# Mutations at the interface of an antibody Fv with Pantoea YmgB/AriR

## The starting interface

The starting design was an antibody Fv modelled across the helices and C-terminal loop of a YmgB/AriR family biofilm development regulator from Pantoea.

Target sequence: MAITHPTEAQIDTYIKSIDPLYVKAKAVIIKVENDLWLSNNMISNKEIIEELVAMLESEKEPHLLDTYRMALQMILDQTPDDVYQ

Starting design: VH: QVQLQESGPGLVKPSETLSLTCTVSGYSILGRHQWGWIRQPPGKGLEWIGSIFRRVVIDYNPSLKTRVTISVDTSKNQFSLKLSSVTAADTAVYYCARIRSGGGGGGGGSNPRFDIWGQGTMVTVSS VL: QSALTQPPSASGSPGQSVTISCTGTSSNIGGYGRVSWYQQHPGKAPKLMIYEVSKRASGVPDRFSGSKSGNTASLTVSGLQAEDEADYYCSSYRILEGTVFGGGTKLTVL

The predicted pose of the binder on its target:
């Protein structure tokens, strides 16, 4: 029986899953996705990016700004800039 | 052809605010790329300061964050750096750069890459 | 001190190959982490040479190559030429840390 151990990607994913800022940012993304679905019946990374930019422009609370920046970074990291319009 | 040019005072007094502007030509800063500030103290290595996407800051170097303000002037296609409470340690060549992202898609993320740089501007912090 | 460790210097004779190392951790270089390399001549801005570990930037000669193994990335410059004498910086990114550059390696062509 081969002994399995977590890959570096699995370790990285676990560490992110317990970081408080990362957890809050993920919750923001889920909320934005849900709001976009309920409003428009569609979700795309372009629309999520546009909404997060708008939220960052209007928000003044530093802790929420950090959360929204993390959320935007997460989506941009998943979205190649040669595909994003 | 995309070009970046840094501008601002080359001499700043201690405890004051360093202020620089990057003018982008050949591409809109409201487009799909990110833009950033990097500095290099004389004879030393590179230090990333912060990055923008469109009108907003998306990331700051944690070691500098409390002193850094980055702003965007879309009508002039410019973005600016302010670094408050400067000391001699802030003496450096300051660069602005275009940041490409994407092409990743796997776990562990894609690394931003700085593919177009300005010429750099020397800022000296001195009485 | 940089989170990415590079030797402070490297050297080789014209026509030889030199490899510059960049050592980090499993969270920045290891696994699926991506690495970029920059060349900087004195008095000039850095120039992107390699991105995503091994992809050459536009206009970069094929004698520049990148790789990684474990937590160490490597830049290899083959067929050394006088104009390759420069400082070389590796770079990585981690969403919680931001962009980090290595301390730099001065490459001397003998």
């Amino acid at each position: 029986m081969a002994i399995t151990h977590p890959t570096e990607a699995q370790i990285d994913t676990y560490i992110k899953s317990i970081d408080p800022l990362y957890v809050k940012a993920k919750a923001v993304i889920i909320k934005v996705e849900n709001d976009l679905w309920l409003s428009n019946n569609m979700i795309s990374n372009k629309e999520i990016i546009e909404e997060l930019v708008a939220m960052l422009e209007s928000e003044k609370e530093p802790h929420l700004l950090d959360t929204y920046r993390m959320a935007l970074q997460m989506i941009l990291d998943q979205t190649p800039d040669d595909v994003y319009q | 052809q995309v070009q970046l040019q840094e501008s601002g005072p080359g001499l700043v007094k201690p405890s004051e605010t360093l202020s620089l502007t990057c003018t982008v030509s050949g591409y809109s800063i409201l487009g799909r790329h990110q833009w950033g500030w990097i500095r290099q103290p004389p004879g030393k290595g590179l230090e990333w300061i912060g990055s923008i996407f469109r009108r907003v800051v998306i990331d700051y170097n944690p070691s500098l964050k409390t002193r850094v303000t980055i702003s965007v002037d879309t009508s002039k296609n410019q973005f600016s750096l302010k670094l408050s409470s400067v000391t001699a340690a802030d003496t450096a060549v300051y660069y602005c750069a275009r940041i490409r992202s994407g092409g990743g898609g796997g776990g562990g993320g894609s690394n931003p890459r700085f593919d177009i740089w300005g010429q750099g501007t020397m800022v000296t912090v001195s009485s | 001190q940089s989170a990415l460790t590079q030797p402070p210097s490297a050297s080789g004779s014209p026509g030889q190959s030199v490899t510059i190392s960049c050592t980090g951790t499993s969270s920045n270089i290891g696994g699926y982490g991506r690495v970029s390399w920059y060349q900087q001549h004195p008095g000039k801005a850095p120039k992107l040479m390699i991105y995503e570990v091994s992809k050459r930037a536009s206009g970069v000669p094929d004698r520049f190559s990148g790789s990684k193994s474990g937590n160490t990335a490597s830049l290899t410059v083959s067929g050394l030429q006088a104009e390759d004498e420069a400082d070389y910086y590796c770079s990585s990114y981690r969403i919680l840390e931001g962009t980090v550059f290595g301390g730099g390696t001065k490459l001397t062509v003998l």

Residues are numbered sequentially along each chain. Structures and mutational effects alike were inferred from computer predictions, and none was measured.

CDR-H2 lay on a hydrophobic patch formed by target Ile49, Val53, Leu56, Leu72 and Leu76. CDR-H1 and CDR-H3 met the acidic stretch around target Asp77 and Asp81, while VL reached the N-terminal helix and, through CDR-L3, target Met70, Gln73 and Met74. Each trial was compared with the parent sequence, the best design up to that point.

## The acidic loop and its neighbouring helix

In the first trial, VH His33Leu was predicted to be damaging. The histidine had hydrogen-bonded to target Asp81, whereas leucine could only rest against it, and VH Arg100 lost its packing on the same aspartate. A carboxylate is probably better served by a polar partner.

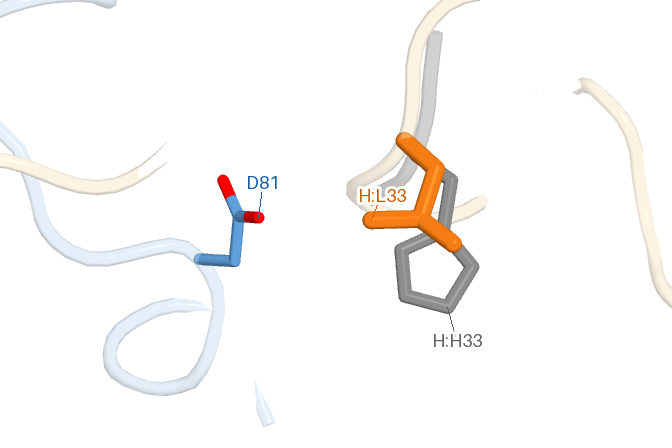
VH His33Leu beside target Asp81, with the old side chain in gray, the new one in orange and target residues in blue. Dashes in these pictures mark polar contacts in a single prediction; the text goes by what most predictions agree on, which may be fewer bonds.

The combination VH Asp59Glu/VH Ile99Val/VL Gly30Ile scored below the parent sequence. VH Asp59 had packed against target Gln73, while VH Ile99 and VL Gly30 only grazed target Asp81 and Glu8, respectively. The variant could not be placed reliably, and no single mutation could be blamed.

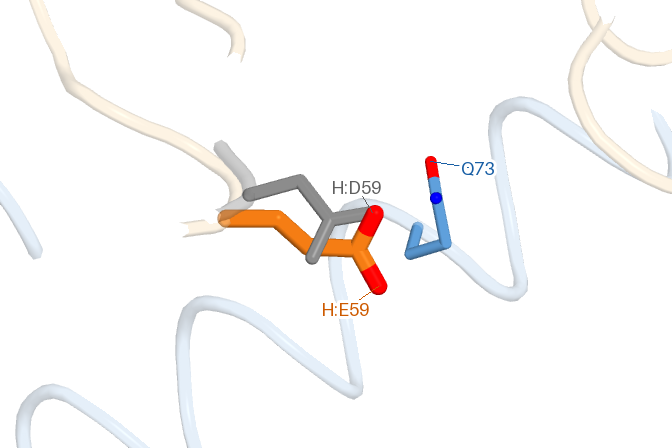
VH Asp59Glu near target Gln73.

VH Asp59Asn, tried alone, was expected to hurt. Asparagine keeps the shape of the aspartate that lay against target Gln73 but removes its charge. That charge may have mattered, although without a dependable model of the complex the reason remained open.

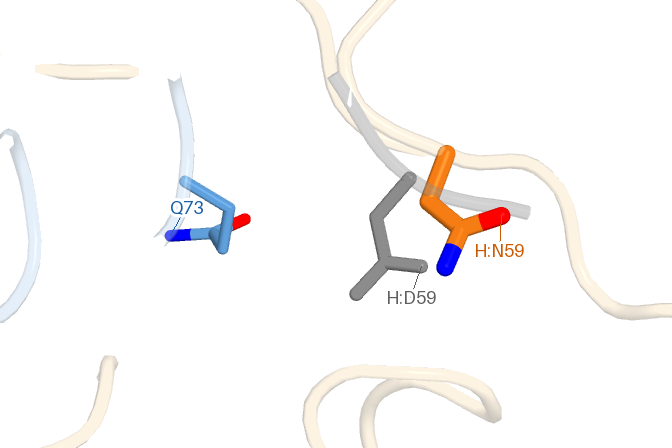
VH Asp59Asn near target Gln73.

For VH Ser110Lys, predicted affinity was lower. The serine had hydrogen-bonded to target Asp77 through both backbone and side chain, and the variant had no well-defined binding mode. Lysine complements the charge of aspartate, but may have been too long to replace a close-fitting hydroxyl.

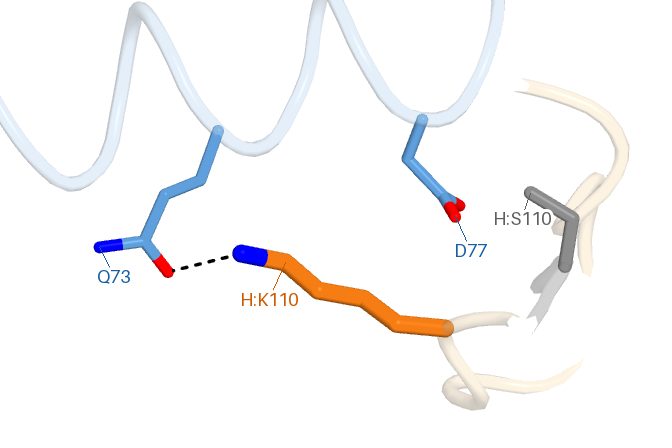
VH Ser110Lys with target Gln73 and Asp77.

## CDR-L1 and the hydrophobic patch

VL Ser26Thr was predicted to be tolerated, scoring about level with the parent sequence, which was retained. Threonine packed on target Glu8 as serine had, and VL Tyr32 gained contact with target Asp12. The added methyl group apparently mattered little.

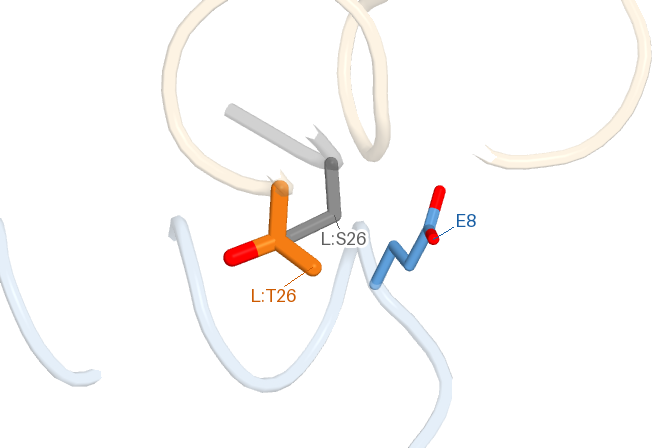
VL Ser26Thr beside target Glu8.

The predicted effect of VH Val57Asp was strongly negative. Valine had only brushed target Leu56 and Arg69, so lost contacts hardly explained the result, and the variant's position was uncertain. A charge beside the hydrophobic patch may have been costly to bury, or may have disturbed CDR-H2.

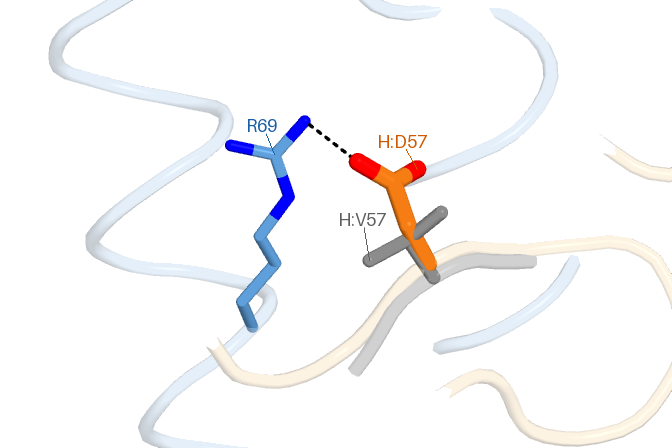
VH Val57Asp near target Arg69.

VH Phe53Leu/VH Gly103Asn/VL Ile95Ala scored far below the parent sequence. VH Phe53 had covered target Ile49, Val53, Leu76 and Tyr84, and VL Ile95 had lain against target Lys16, Met70, Gln73 and Met74, whereas VH Gly103 scarcely reached target Pro80. No credible complex emerged. Shrinking both hydrophobic anchors was a plausible cause, although none of the mutations was tested alone.

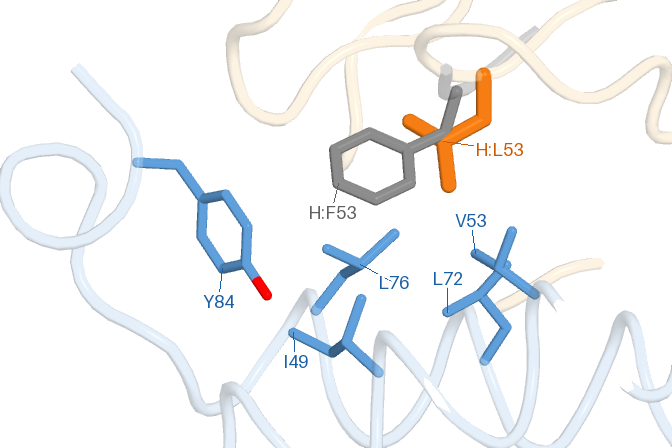
VH Phe53Leu among target Ile49, Val53, Leu72, Leu76 and Tyr84.

VH Tyr60Pro was expected to hurt. The tyrosine had packed on target Arg69, and the variant could not be positioned with confidence. Proline removes the aromatic ring and restricts the backbone, either of which could have been responsible.

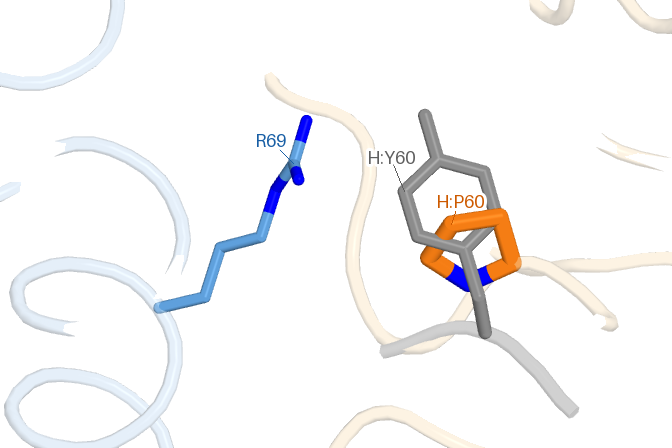
VH Tyr60Pro near target Arg69.

## CDR-H3, CDR-H2 and the N-terminal helix

VH Pro112Arg was predicted to be advantageous, and the variant became the parent sequence. Neither residue made a consistent contact with the target, so direct interactions did not explain the gain. Altered CDR-H3 flexibility or long-range attraction to the acidic surface may have contributed.

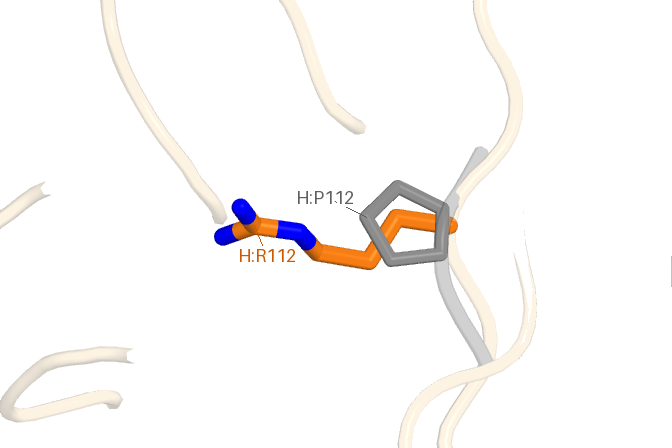
VH Pro112Arg, with no target residue close enough to be drawn.

Predicted affinity was much lower for VH Ile58Gln/Asp59Thr/Gly104His. VH Ile58 had packed on target Leu72 and Leu76, with a backbone hydrogen bond to Gln73, but glutamine merely skimmed target Arg69. Thr59 kept only a faint contact with target Gln73, and His104 lost the glycine's marginal contact with target Asp77.

CDR-H2 appeared to shift. VH Phe53 exchanged target Val53 for Leu72, VH Arg55 lost its packing on target Glu57, and VH Lys65 lost its salt bridge to target Asp66. New hydrogen bonds, from VH Gln34 to target Gln73 and from the VH Val56 backbone to target Arg69, evidently did not compensate. A polar residue on the leucine patch was a likely but unisolated cause.

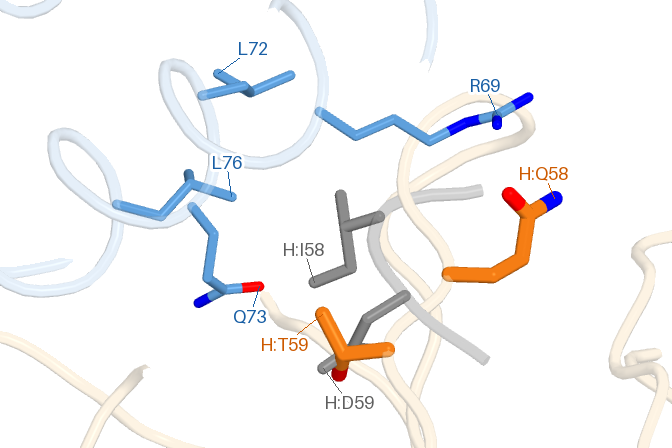
VH Ile58Gln/Asp59Thr with target Arg69, Leu72, Gln73 and Leu76.

VL Ser26Asp scored above the parent sequence and was carried forward. Aspartate still packed on target Glu8, despite bringing like charges together, and VL Leu96 gained packing on target Tyr22. Because threonine had been neutral here, the benefit may have come from a charge-driven adjustment of VL, though the local contacts did not account for it.

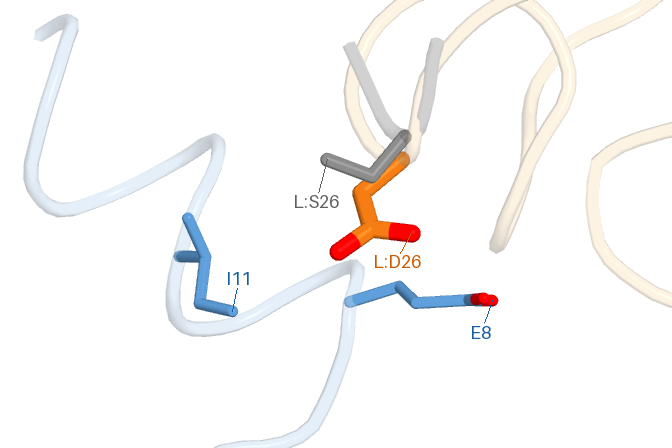
VL Ser26Asp with target Glu8 and Ile11.

VH Ile58Trp was predicted to be severely damaging, and gave no trustworthy binding mode. Tryptophan is hydrophobic, but its indole was probably too large for the space that isoleucine filled against target Leu72 and Leu76, and may have prevented the backbone hydrogen bond to target Gln73.

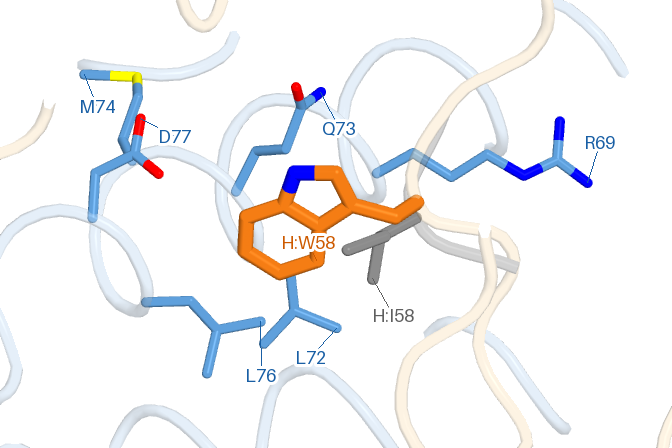
VH Ile58Trp, laid onto the parent's pose, with target Arg69, Leu72, Gln73, Met74, Leu76 and Asp77.

The predicted effect of VH Ser101Asn was neutral, and serine was kept. Asparagine preserved backbone hydrogen bonding to target Asp81 and added bonds to the backbones of target Leu76 and Asp81, while VH His33 switched from packing on Asp81 to hydrogen bonding with it. The new bonds may only have repaid the cost of displacing water.

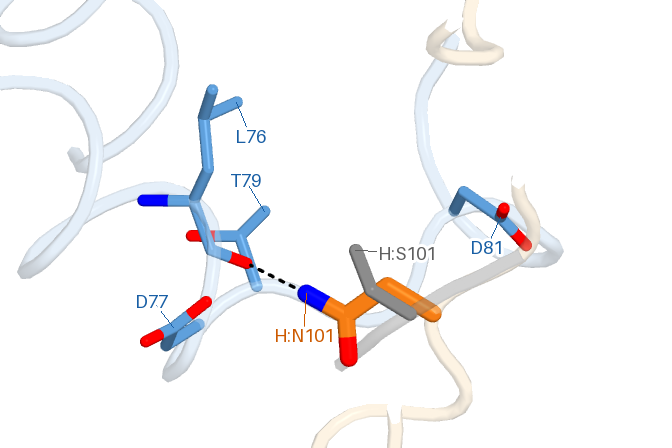
VH Ser101Asn with target Leu76, Asp77, Thr79 and Asp81.

## The VL loops and CDR-H2

VL Gly31Arg scored below the parent sequence. Glycine had lightly touched target Glu8, and arginine only grazed Glu8 and Ala9, forming no salt bridge. Although VH His33 gained a hydrogen bond to target Asp81, VL Ile95 and Leu96 lost target Tyr22, and VH Tyr60 lost target Arg69. The larger side chain may have displaced the Fv.

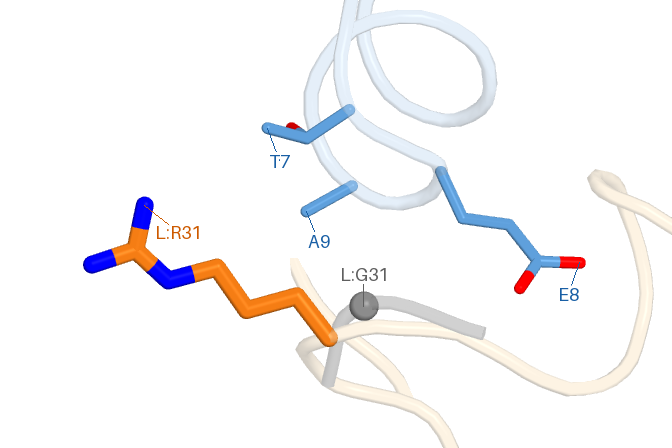
VL Gly31Arg with target Thr7, Glu8 and Ala9.

VH Ile58Leu/VL Leu96Phe/VL Glu97Lys was expected to help, and was adopted. VH Leu58 retained the packing on target Leu72 and Leu76 and the backbone bond to Gln73, and now also packed against Gln73. VL Phe96 settled on target Ile15, giving up the leucine's contacts with target Asp19, Tyr22 and Met70. Neither residue at VL position 97 engaged the target steadily.

Elsewhere, VH Val57 gained packing on target Arg69 as VH Tyr60 lost it, VH Ser101 hydrogen-bonded to target Asp77, and VL Tyr32 packed on target Asp12. Leucine plausibly preserved the aliphatic fit that glutamine and tryptophan lacked, but the gain could not be assigned to any one mutation.

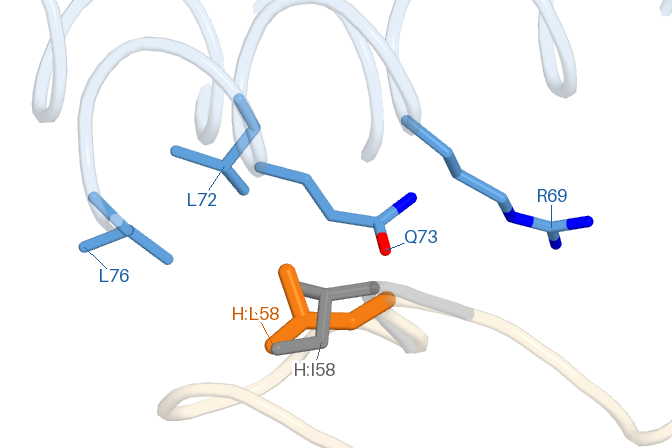
VH Ile58Leu with target Arg69, Leu72, Gln73 and Leu76.

## What the target asks of a binder

The best design carried VH Ile58Leu/Pro112Arg and VL Ser26Asp/Leu96Phe/Glu97Lys. It scored far above the starting design, with a moderately confident predicted interface in which VL Asp26 now lay against target Ile11.

Final design: VH: QVQLQESGPGLVKPSETLSLTCTVSGYSILGRHQWGWIRQPPGKGLEWIGSIFRRVVLDYNPSLKTRVTISVDTSKNQFSLKLSSVTAADTAVYYCARIRSGGGGGGGGSNRRFDIWGQGTMVTVSS VL: QSALTQPPSASGSPGQSVTISCTGTDSNIGGYGRVSWYQQHPGKAPKLMIYEVSKRASGVPDRFSGSKSGNTASLTVSGLQAEDEADYYCSSYRIFKGTVFGGGTKLTVL

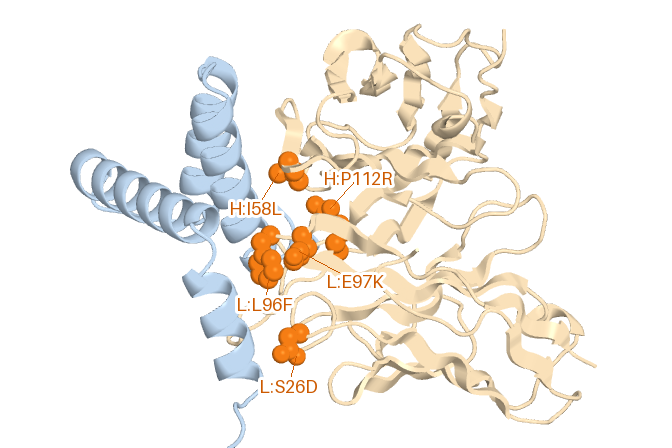
The final complex, with the target in pale blue, the binder in pale orange and side chains that differ from the start as orange spheres.

The predictions favored a closely fitted hydrophobic core: an aromatic ring at VH 53, valines at VH 56 and 57, and a medium-sized aliphatic residue at VH 58 over target Leu72 and Leu76. VL Ile95 covered the target methionines and VL Phe96 met target Ile15, although the individual contributions of these anchors were mostly unresolved.

Around this core, the favored designs offered polar or basic partners to the target's acids: VH Arg32, His33 and Arg100 at Asp81, VH Ser101 and Ser110 at Asp77, VH Arg55 at Glu57, VH Lys65 at Asp66, and VL Arg94 at Asp12. Aspartate was preferred at VH 59 and VL 26, and arginine at VH 112, for reasons the contacts left unclear.

The predictions disfavored leucine at VH 33, aspartate at VH 57, proline at VH 60, and very bulky or, less certainly, polar residues at VH 58. They also disfavored long basic side chains in place of the small residues at VH 110 and VL 31, suggesting that complementary charge helped this acidic target's binder only where there was room for it.